Tuning a minibinder against a bacterial ThuA-like protein

The target, a bacterial ThuA-like domain-containing protein: MRIPWMTLFLFLTFGASAKSDSAVYSTARRPRALALIGDRYHSPVYIRDNLINALVRENIPVTFIEEVTALNAASLSEHQLLIILRDGMNWPDGYDKPHVKWMTEEQQQAIWDFVNRGGGFLALHNSQGLYPAGGLYYKLFGGDYGSHPKPYTFTIRIEDKNHPITAGVEDFEIFDEQHTVKYYLGREHLLLRSIARDNLEAAAGWWREIGKGRFCYLAPGHTPDALGHPMVQRLIRNALRWLVRVD

The starting design, a 91-residue minibinder: GEEELKKLKKKVEEKKKKAKDEGDEWSYDSLTNIIEVIETILEAKPEKKEKLFEFKKEIEEILKKMDENPEISYMGDVSKLSDKVQEAKKS

Structure prediction before any mutation:
Amino acid sequence: MRIPWMTLFLFLTFGASAKSDSAVYSTARRPRALALIGDRYHSPVYIRDNLINALVRENIPVTFIEEVTALNAASLSEHQLLIILRDGMNWPDGYDKPHVKWMTEEQQQAIWDFVNRGGGFLALHNSQGLYPAGGLYYKLFGGDYGSHPKPYTFTIRIEDKNHPITAGVEDFEIFDEQHTVKYYLGREHLLLRSIARDNLEAAAGWWREIGKGRFCYLAPGHTPDALGHPMVQRLIRNALRWLVRVD
Amino acid sequence: GEEELKKLKKKVEEKKKKAKDEGDEWSYDSLTNIIEVIETILEAKPEKKEKLFEFKKEIEEILKKMDENPEISYMGDVSKLSDKVQEAKKS
């Protein structure tokens, strides 16, 4: 059990003024992550294995959840970073039945409020897909899933070499699913493009600020090798730092 | 009309069975949801059915894409169609 130091620091700051509390939150306390991972098409095992290495290196304690109901206002209130690698589909009655979209209006509002009050949101891979249309989730996200072919090798091109998220990252090849998206934000928010050998291009990573918080989407990775790719791991670590304001 | 949709449903059920036999999870899941869309239309109140039958064309377009591009996932298209049908049923 490696949590006693966290508790000690937190108790010492409770009596401070509102200005002190804000400063302590932004500069003193370790940010904690809540990570919702895994679905019918993506094992939580490889996701946890590849995320824990990046999170440990950035000194970010993490709670991994697989049950979608564990993502709510209460659980978010105990964290400063949300990570999602999971689509919006669920099969409560089994795979012989149609899927339902699991994210409720209350959960969308909770995520929206979380980011607006200063939380960071790292969205990965399929987290752009199959959520309720026309709601706060997509209003925040800035892009919506289109389609993808079977995995193949394509290029991730760095579109913004000056953003902290892309620091130390060069264009690279990856064997992964190339997701197309309907991208809503301007070119100034774009970090990455994916480029197939047949010249199919898609937005593959972007950032934005909403209220007091930050959001980043990164399109990799469908497999252990894709999510574990050295340049993807660099992007993830850089995004973690930017999202919790340690750049 | 209604008889055309029932015929389409049977065709989609045959495709779903083939997808299951071949282990094609993508097609199986997409076709399962297409069947639910058709059933939603067929079970709608009579005053709503005529307008909802207009969605038959969109169902056929998705099925055509799936036939032509078996290596691509169309679950996104199916989900958006389902949303449109549910919204039209409510209004």

The site consisted mostly of target loops. The binder's second helix lay against the target's Arg40, Tyr41, Trp91 and the stretch from Asp96 to His99. A binder loop ran alongside target residues His148, Pro149 and Lys150, and the fourth helix reached the target's Met89, Lys101, Leu130 and Tyr145.

All structures and binding changes here came from computer predictions, not measurements. A script chose the mutations, and each trial was built on and compared with the best design so far, called the parent.

The first trial was D83W, and the variant's predicted grip on the target was looser than before. Asp83, on the binder's fourth helix, had formed a salt bridge with the target's Lys101. Tryptophan rested against the target's Ala133 instead, while the binder's Met75 lost contact with target His99. A large ring was apparently a poor substitute for a polar partner to the lysine.

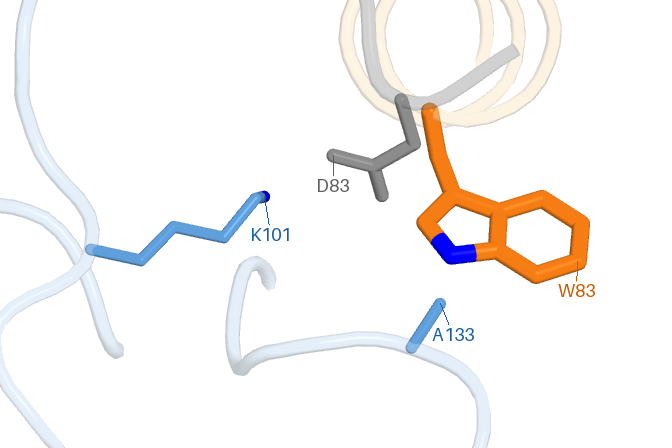
D83W beside the target's Lys101 and Ala133, with the old side chain in gray, the new one in orange and target residues in blue. Throughout, dashed lines are the polar contacts of just the one model drawn; only those that persist from model to model count as bonds in the text.

D83Q, at the same position, probably made little difference to predicted binding. Glutamine replaced the salt bridge with a hydrogen bond to Lys101, and it also touched Ala133 and hydrogen-bonded to that residue's backbone. Met75 again left His99, so that loss alone was unlikely to explain the tryptophan result. A neutral side chain seemed adequate here if it could still engage the lysine.

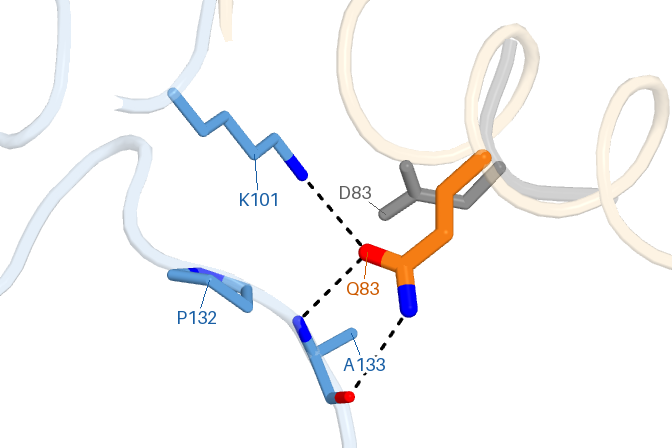
D83Q with the target's Lys101, Pro132 and Ala133.

For predicted binding, D29W+S73N was very harmful. In the parent, Asp29 on the second helix formed a salt bridge with the target's Arg40, hydrogen-bonded to Tyr41 and lay against Trp91. Ser73, in the binder's loop, made a backbone-to-backbone hydrogen bond with target His148. The model could not place the variant on the target with confidence, leaving no new contacts to interpret. Putting a bulky ring in place of a small, well-connected acid looked the likelier cause, but this trial could not separate the mutations.

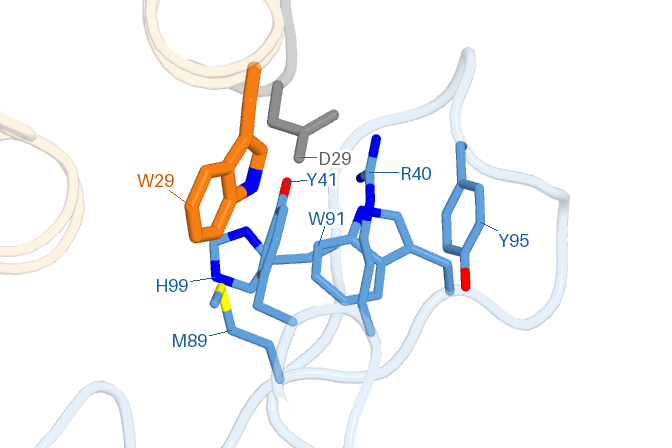
D29W with the target's Arg40, Tyr41, Met89, Trp91, Tyr95 and His99.

When introduced together, E71W+D83E impaired modelled binding. Glu71, in the binder's loop, had held the target's Lys150 through a backbone hydrogen bond, packing and a salt bridge. Tryptophan preserved the backbone bond and the packing but had no charge to offer. Glu83, meanwhile, kept the salt bridge to Lys101. The missing charge at 71 was thus the more obvious suspect, although the longer acid at 83 may have had a cost too.

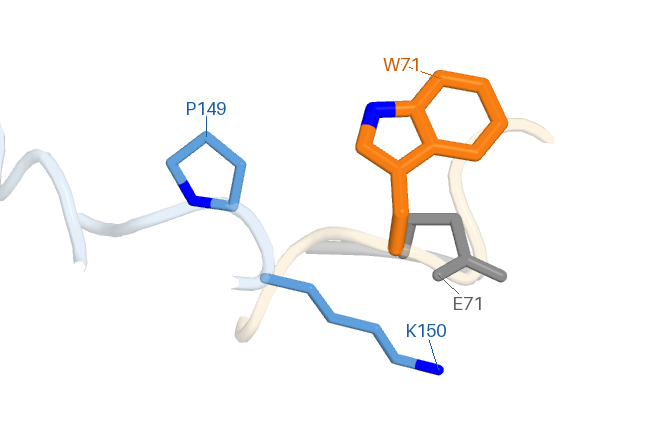
E71W next to the target's Pro149 and Lys150.

After E36G+D83N, the modelled interface was plausibly as stable as before. Glu36, on the second helix, had leaned on the target's Pro98, which glycine only grazed. Asn83 hydrogen-bonded to Lys101, much as glutamine had. Elsewhere, the binder's Glu25 gained a salt bridge to Arg40 and its Lys16 bonded to the backbone of target Asp96, while Met75 slipped away from Met89 and His99. These gains and losses may have cancelled out.

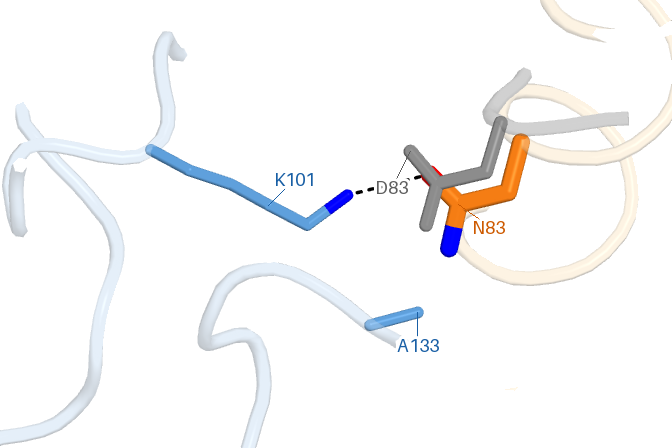
D83N with the target's Lys101 and Ala133.

The K16Q+D29L variant was predicted to bind far less tightly than the parent. Lys16, on the first helix, had only brushed the target's Asp96, and glutamine made no lasting contact. Leu29 nestled against Tyr41 and Met89, but a hydrocarbon side chain could supply neither the salt bridge to Arg40 nor the hydrogen bond to Tyr41. The binder's Thr32 and Met75 also lost packing, and new contacts elsewhere, including a Glu25 bridge to Arg40, evidently did not compensate. Suspicion again fell on removing Asp29, with the caveat that Lys16 had changed as well.

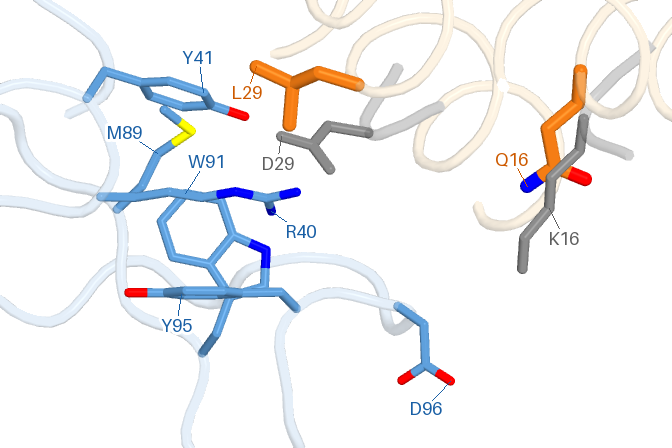
D29L and K16Q, shown with the target's Arg40, Tyr41, Met89, Trp91, Tyr95 and Asp96.

With W26K+A88V, the computed grip on the target was tighter than before. Trp26, on the second helix, had lain against the target's Tyr41, His148 and Lys150. Lysine still packed against Tyr41 and His148, and it added a hydrogen bond to His148 and a salt bridge to the target's Glu177. Its long carbon chain could do some of the ring's work while delivering a positive charge to an acid. The binder's Lys80 lost a hydrogen bond to the backbone of target Tyr145. Neither alanine nor valine at 88, on the fourth helix, steadily touched the target, so Lys26 was the more plausible source of the gain, though it was not tested alone. This variant became the parent.

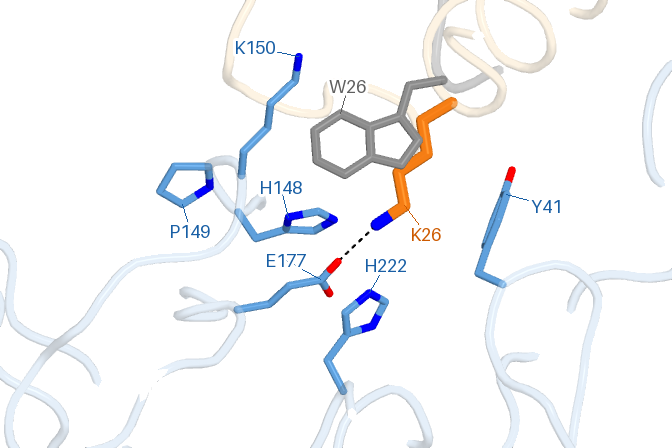
W26K among the target's Tyr41, His148, Pro149, Lys150, Glu177 and His222.

D29E probably impaired binding, according to the model. Glutamate kept the negative charge, the hydrogen bond to Tyr41 and the contact with Trp91, and it also touched Met89. Yet the salt bridge to Arg40 disappeared, and the binder's Met75 lost contact with Leu130. A new bridge from binder Lys20 to target Asp96 was among the gains that fell short. One extra carbon seemed enough to misplace the acid, suggesting that length mattered at 29 as well as charge.

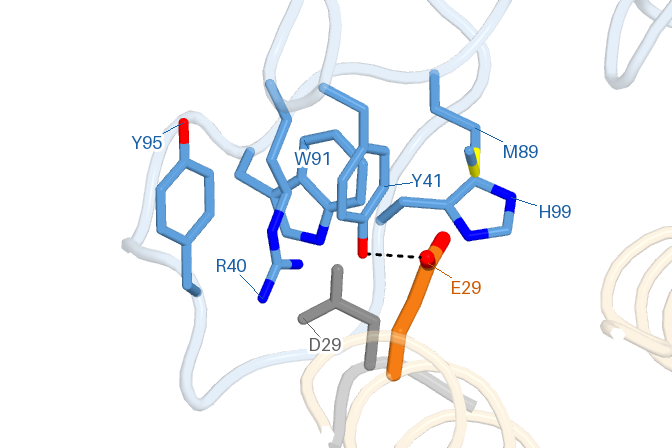
D29E with the target's Arg40, Tyr41, Met89, Trp91, Tyr95 and His99.

As far as predicted binding went, S79N was inconsequential. Ser79, on the fourth helix, hydrogen-bonded to the target's Lys101. Asparagine did the same and also reached Leu130, but the extra contact brought no clear benefit. The parent kept its serine.

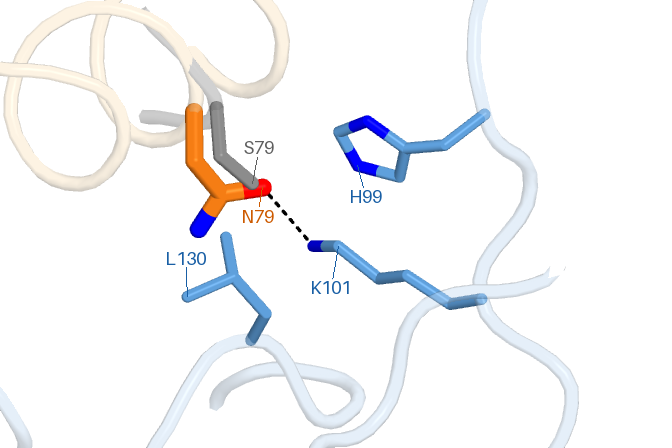
S79N near the target's His99, Lys101 and Leu130.

Introduced on its own, S73N improved predicted binding. Like serine, asparagine packed against the target's His148 and held it backbone to backbone. It also made a further hydrogen bond to that histidine, which its longer reach and amide group probably allowed. The result pointed to D29W as the trouble in the earlier pairing, although the parent had changed since then. Asn73 was carried forward, joining Lys26 and Val88.

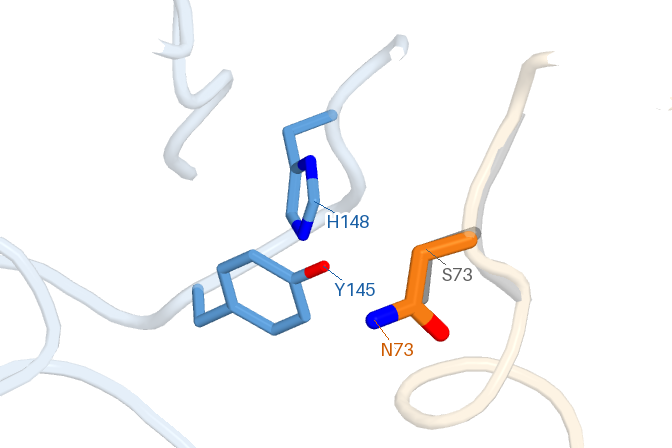
S73N beside the target's Tyr145 and His148.

N33S+N73S left the modelled interface plausibly less stable. Asn33, on the second helix, had rested on the target's Pro98 and hydrogen-bonded to His99, and the shorter serine hardly reached either. Returning to serine at 73 removed the extra bond to His148. Since that reversal undid the previous gain, it could account for the decline by itself, and the cost of Ser33 remained uncertain.

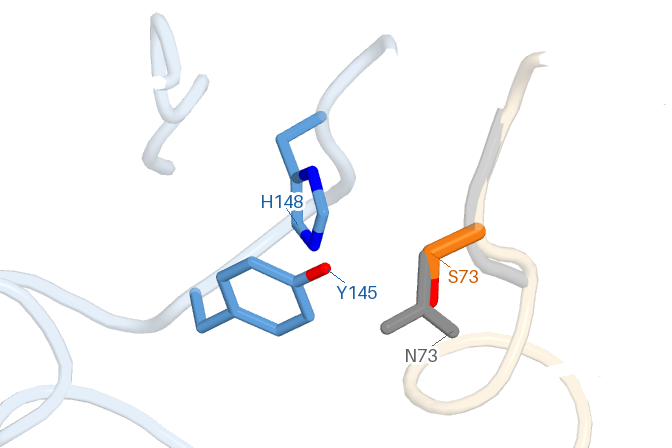
N73S beside the target's Tyr145 and His148.

The Y74F variant was expected to bind about as tightly as the parent. Position 74 sat in the binder's loop between residues that contacted the target, but neither tyrosine nor phenylalanine made a steady contact of its own. Removing the hydroxyl therefore took nothing obvious from the interface.

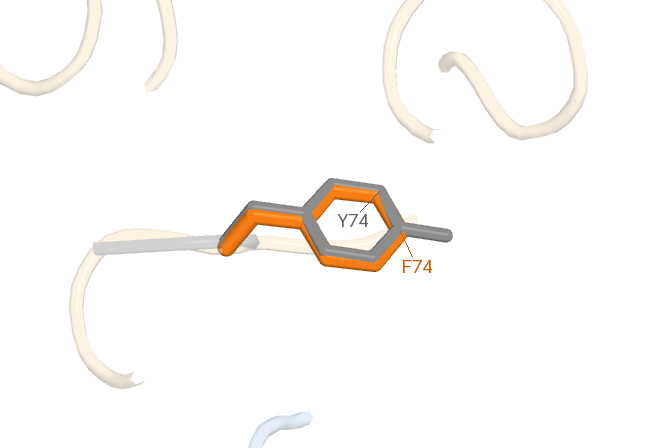
Y74F, with no target residue close enough to be drawn.

N33T+S79Q gave a predicted grip no tighter or looser than before. Thr33 retained the hydrogen bond to the target's His99 while giving up the packing on Pro98. Gln79 moved its hydrogen bond from Lys101 to His99 and lay against Lys101 and Leu130. Both positions appeared to accept another polar side chain that still found a partner, though a gain at one could have masked a loss at the other.

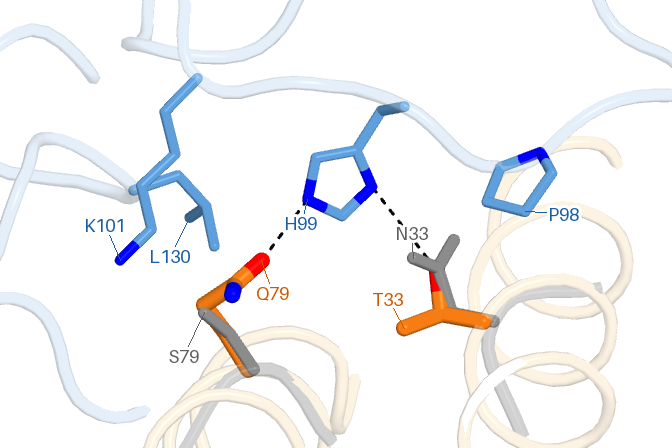
S79Q and N33T with the target's Pro98, His99, Lys101 and Leu130.

Y28W+K80S probably weakened binding in the model. Tyr28, on the second helix, had hydrogen-bonded to the target's Asp96. Tryptophan packed against Tyr95 and Asp96 without making that bond. Lys80, on the fourth helix, had been only marginally in touch with Tyr145, and serine had no steady contact. Lys26 also lost its hydrogen bond to His148, and Asp29 its packing against Arg40. The larger ring may have disturbed how the second helix sat, but a contribution from K80S could not be excluded.

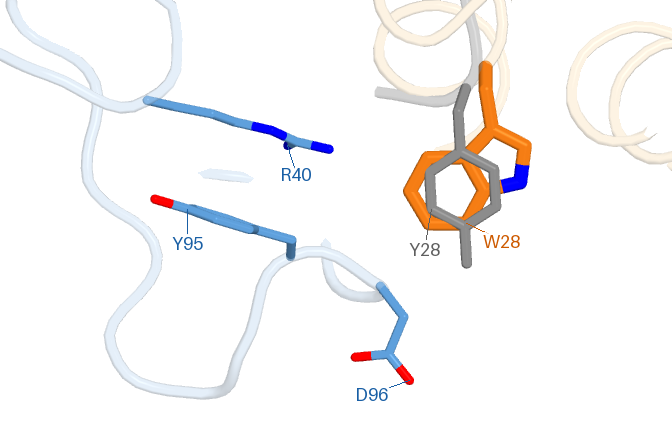
Y28W with the target's Arg40, Tyr95 and Asp96.

For computed binding, K16L+D83G was severely harmful. Leu16 lost the faint contact with the target's Asp96, and Gly83 left Lys101 without its salt bridge. On the second helix, Glu25 and Asp29 stopped packing against Arg40, and Lys26 lost its hydrogen bond to His148. Unlike the amides tried at 83, glycine offered the lysine nothing, and it also tends to destabilize helices. Still, both trials that replaced Lys16 went badly, so that residue may have mattered more than its slight contact suggested.

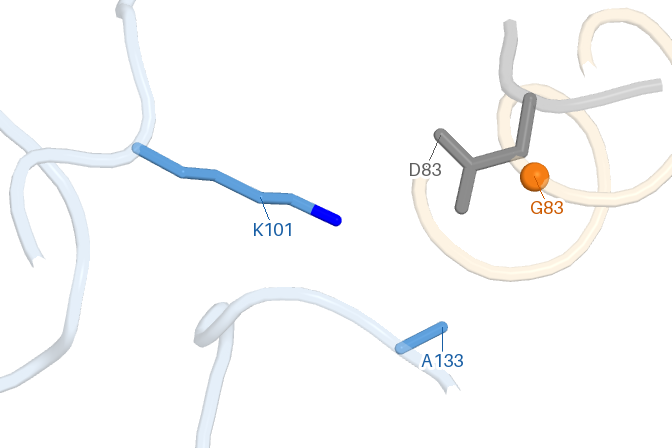
D83G with the target's Lys101 and Ala133.

When placed in the binder's loop, I72D impaired predicted binding. Ile72 had packed against the target's Pro149. Aspartate stayed in contact with the proline and added a hydrogen bond to the backbone of Lys150. However, neighbouring Glu71 lost its own backbone bond to Lys150, and Lys26 came away from His148. The new bond seemed to come at the expense of established ones, and a charged group was probably a poorer match for proline's nonpolar ring.

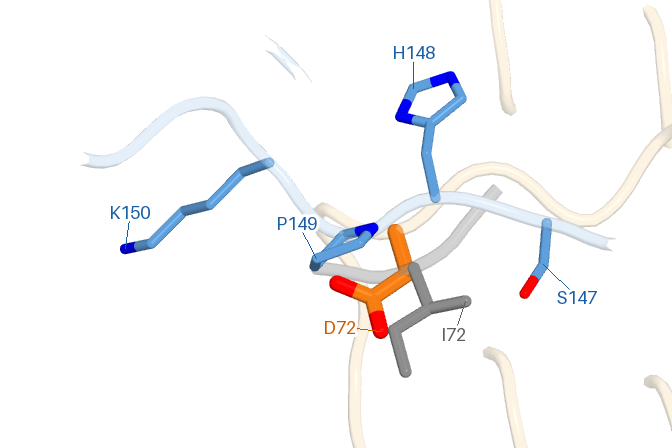
I72D alongside the target's Ser147, His148, Pro149 and Lys150.

The best design overall was the one from the tenth trial, carrying W26K+S73N+A88V. Its predicted binding was far better than that of the starting design, and its interface was modelled with confidence.

The final sequence: GEEELKKLKKKVEEKKKKAKDEGDEKSYDSLTNIIEVIETILEAKPEKKEKLFEFKKEIEEILKKMDENPEINYMGDVSKLSDKVQEVKKS

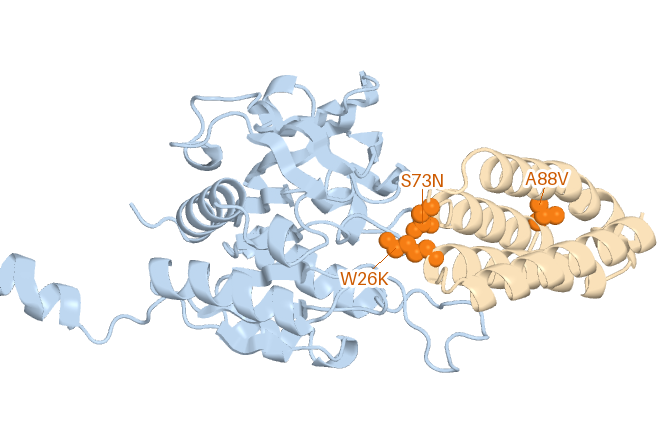
The final complex, with the target in pale blue, the binder in pale orange and the side chains that differ from the start as orange spheres.

For this target, the predictions favored well-placed polar side chains over added bulk. On the binder's second helix, that meant aspartate at 29 for the target's Arg40 and Tyr41 and, from paired mutations, lysine at 26 for His148 and Glu177, tyrosine at 28 for Asp96, and a hydrogen-bonding residue at 33 for His99. In the loop, they favored glutamate at 71 for Lys150, nonpolar isoleucine at 72 against Pro149, and asparagine at 73 for His148. On the fourth helix, small or medium polar residues suited 79, and aspartate or an amide at 83 served Lys101. Met75 supplied nonpolar packing but was never varied.

The predictions argued against lengthening Asp29, putting an acid at 72 or placing tryptophan at 83. With less certainty, because other mutations came along, they also disfavored tryptophan at 28, 29 or 71, leucine at 29, glycine at 83 and replacing Lys16.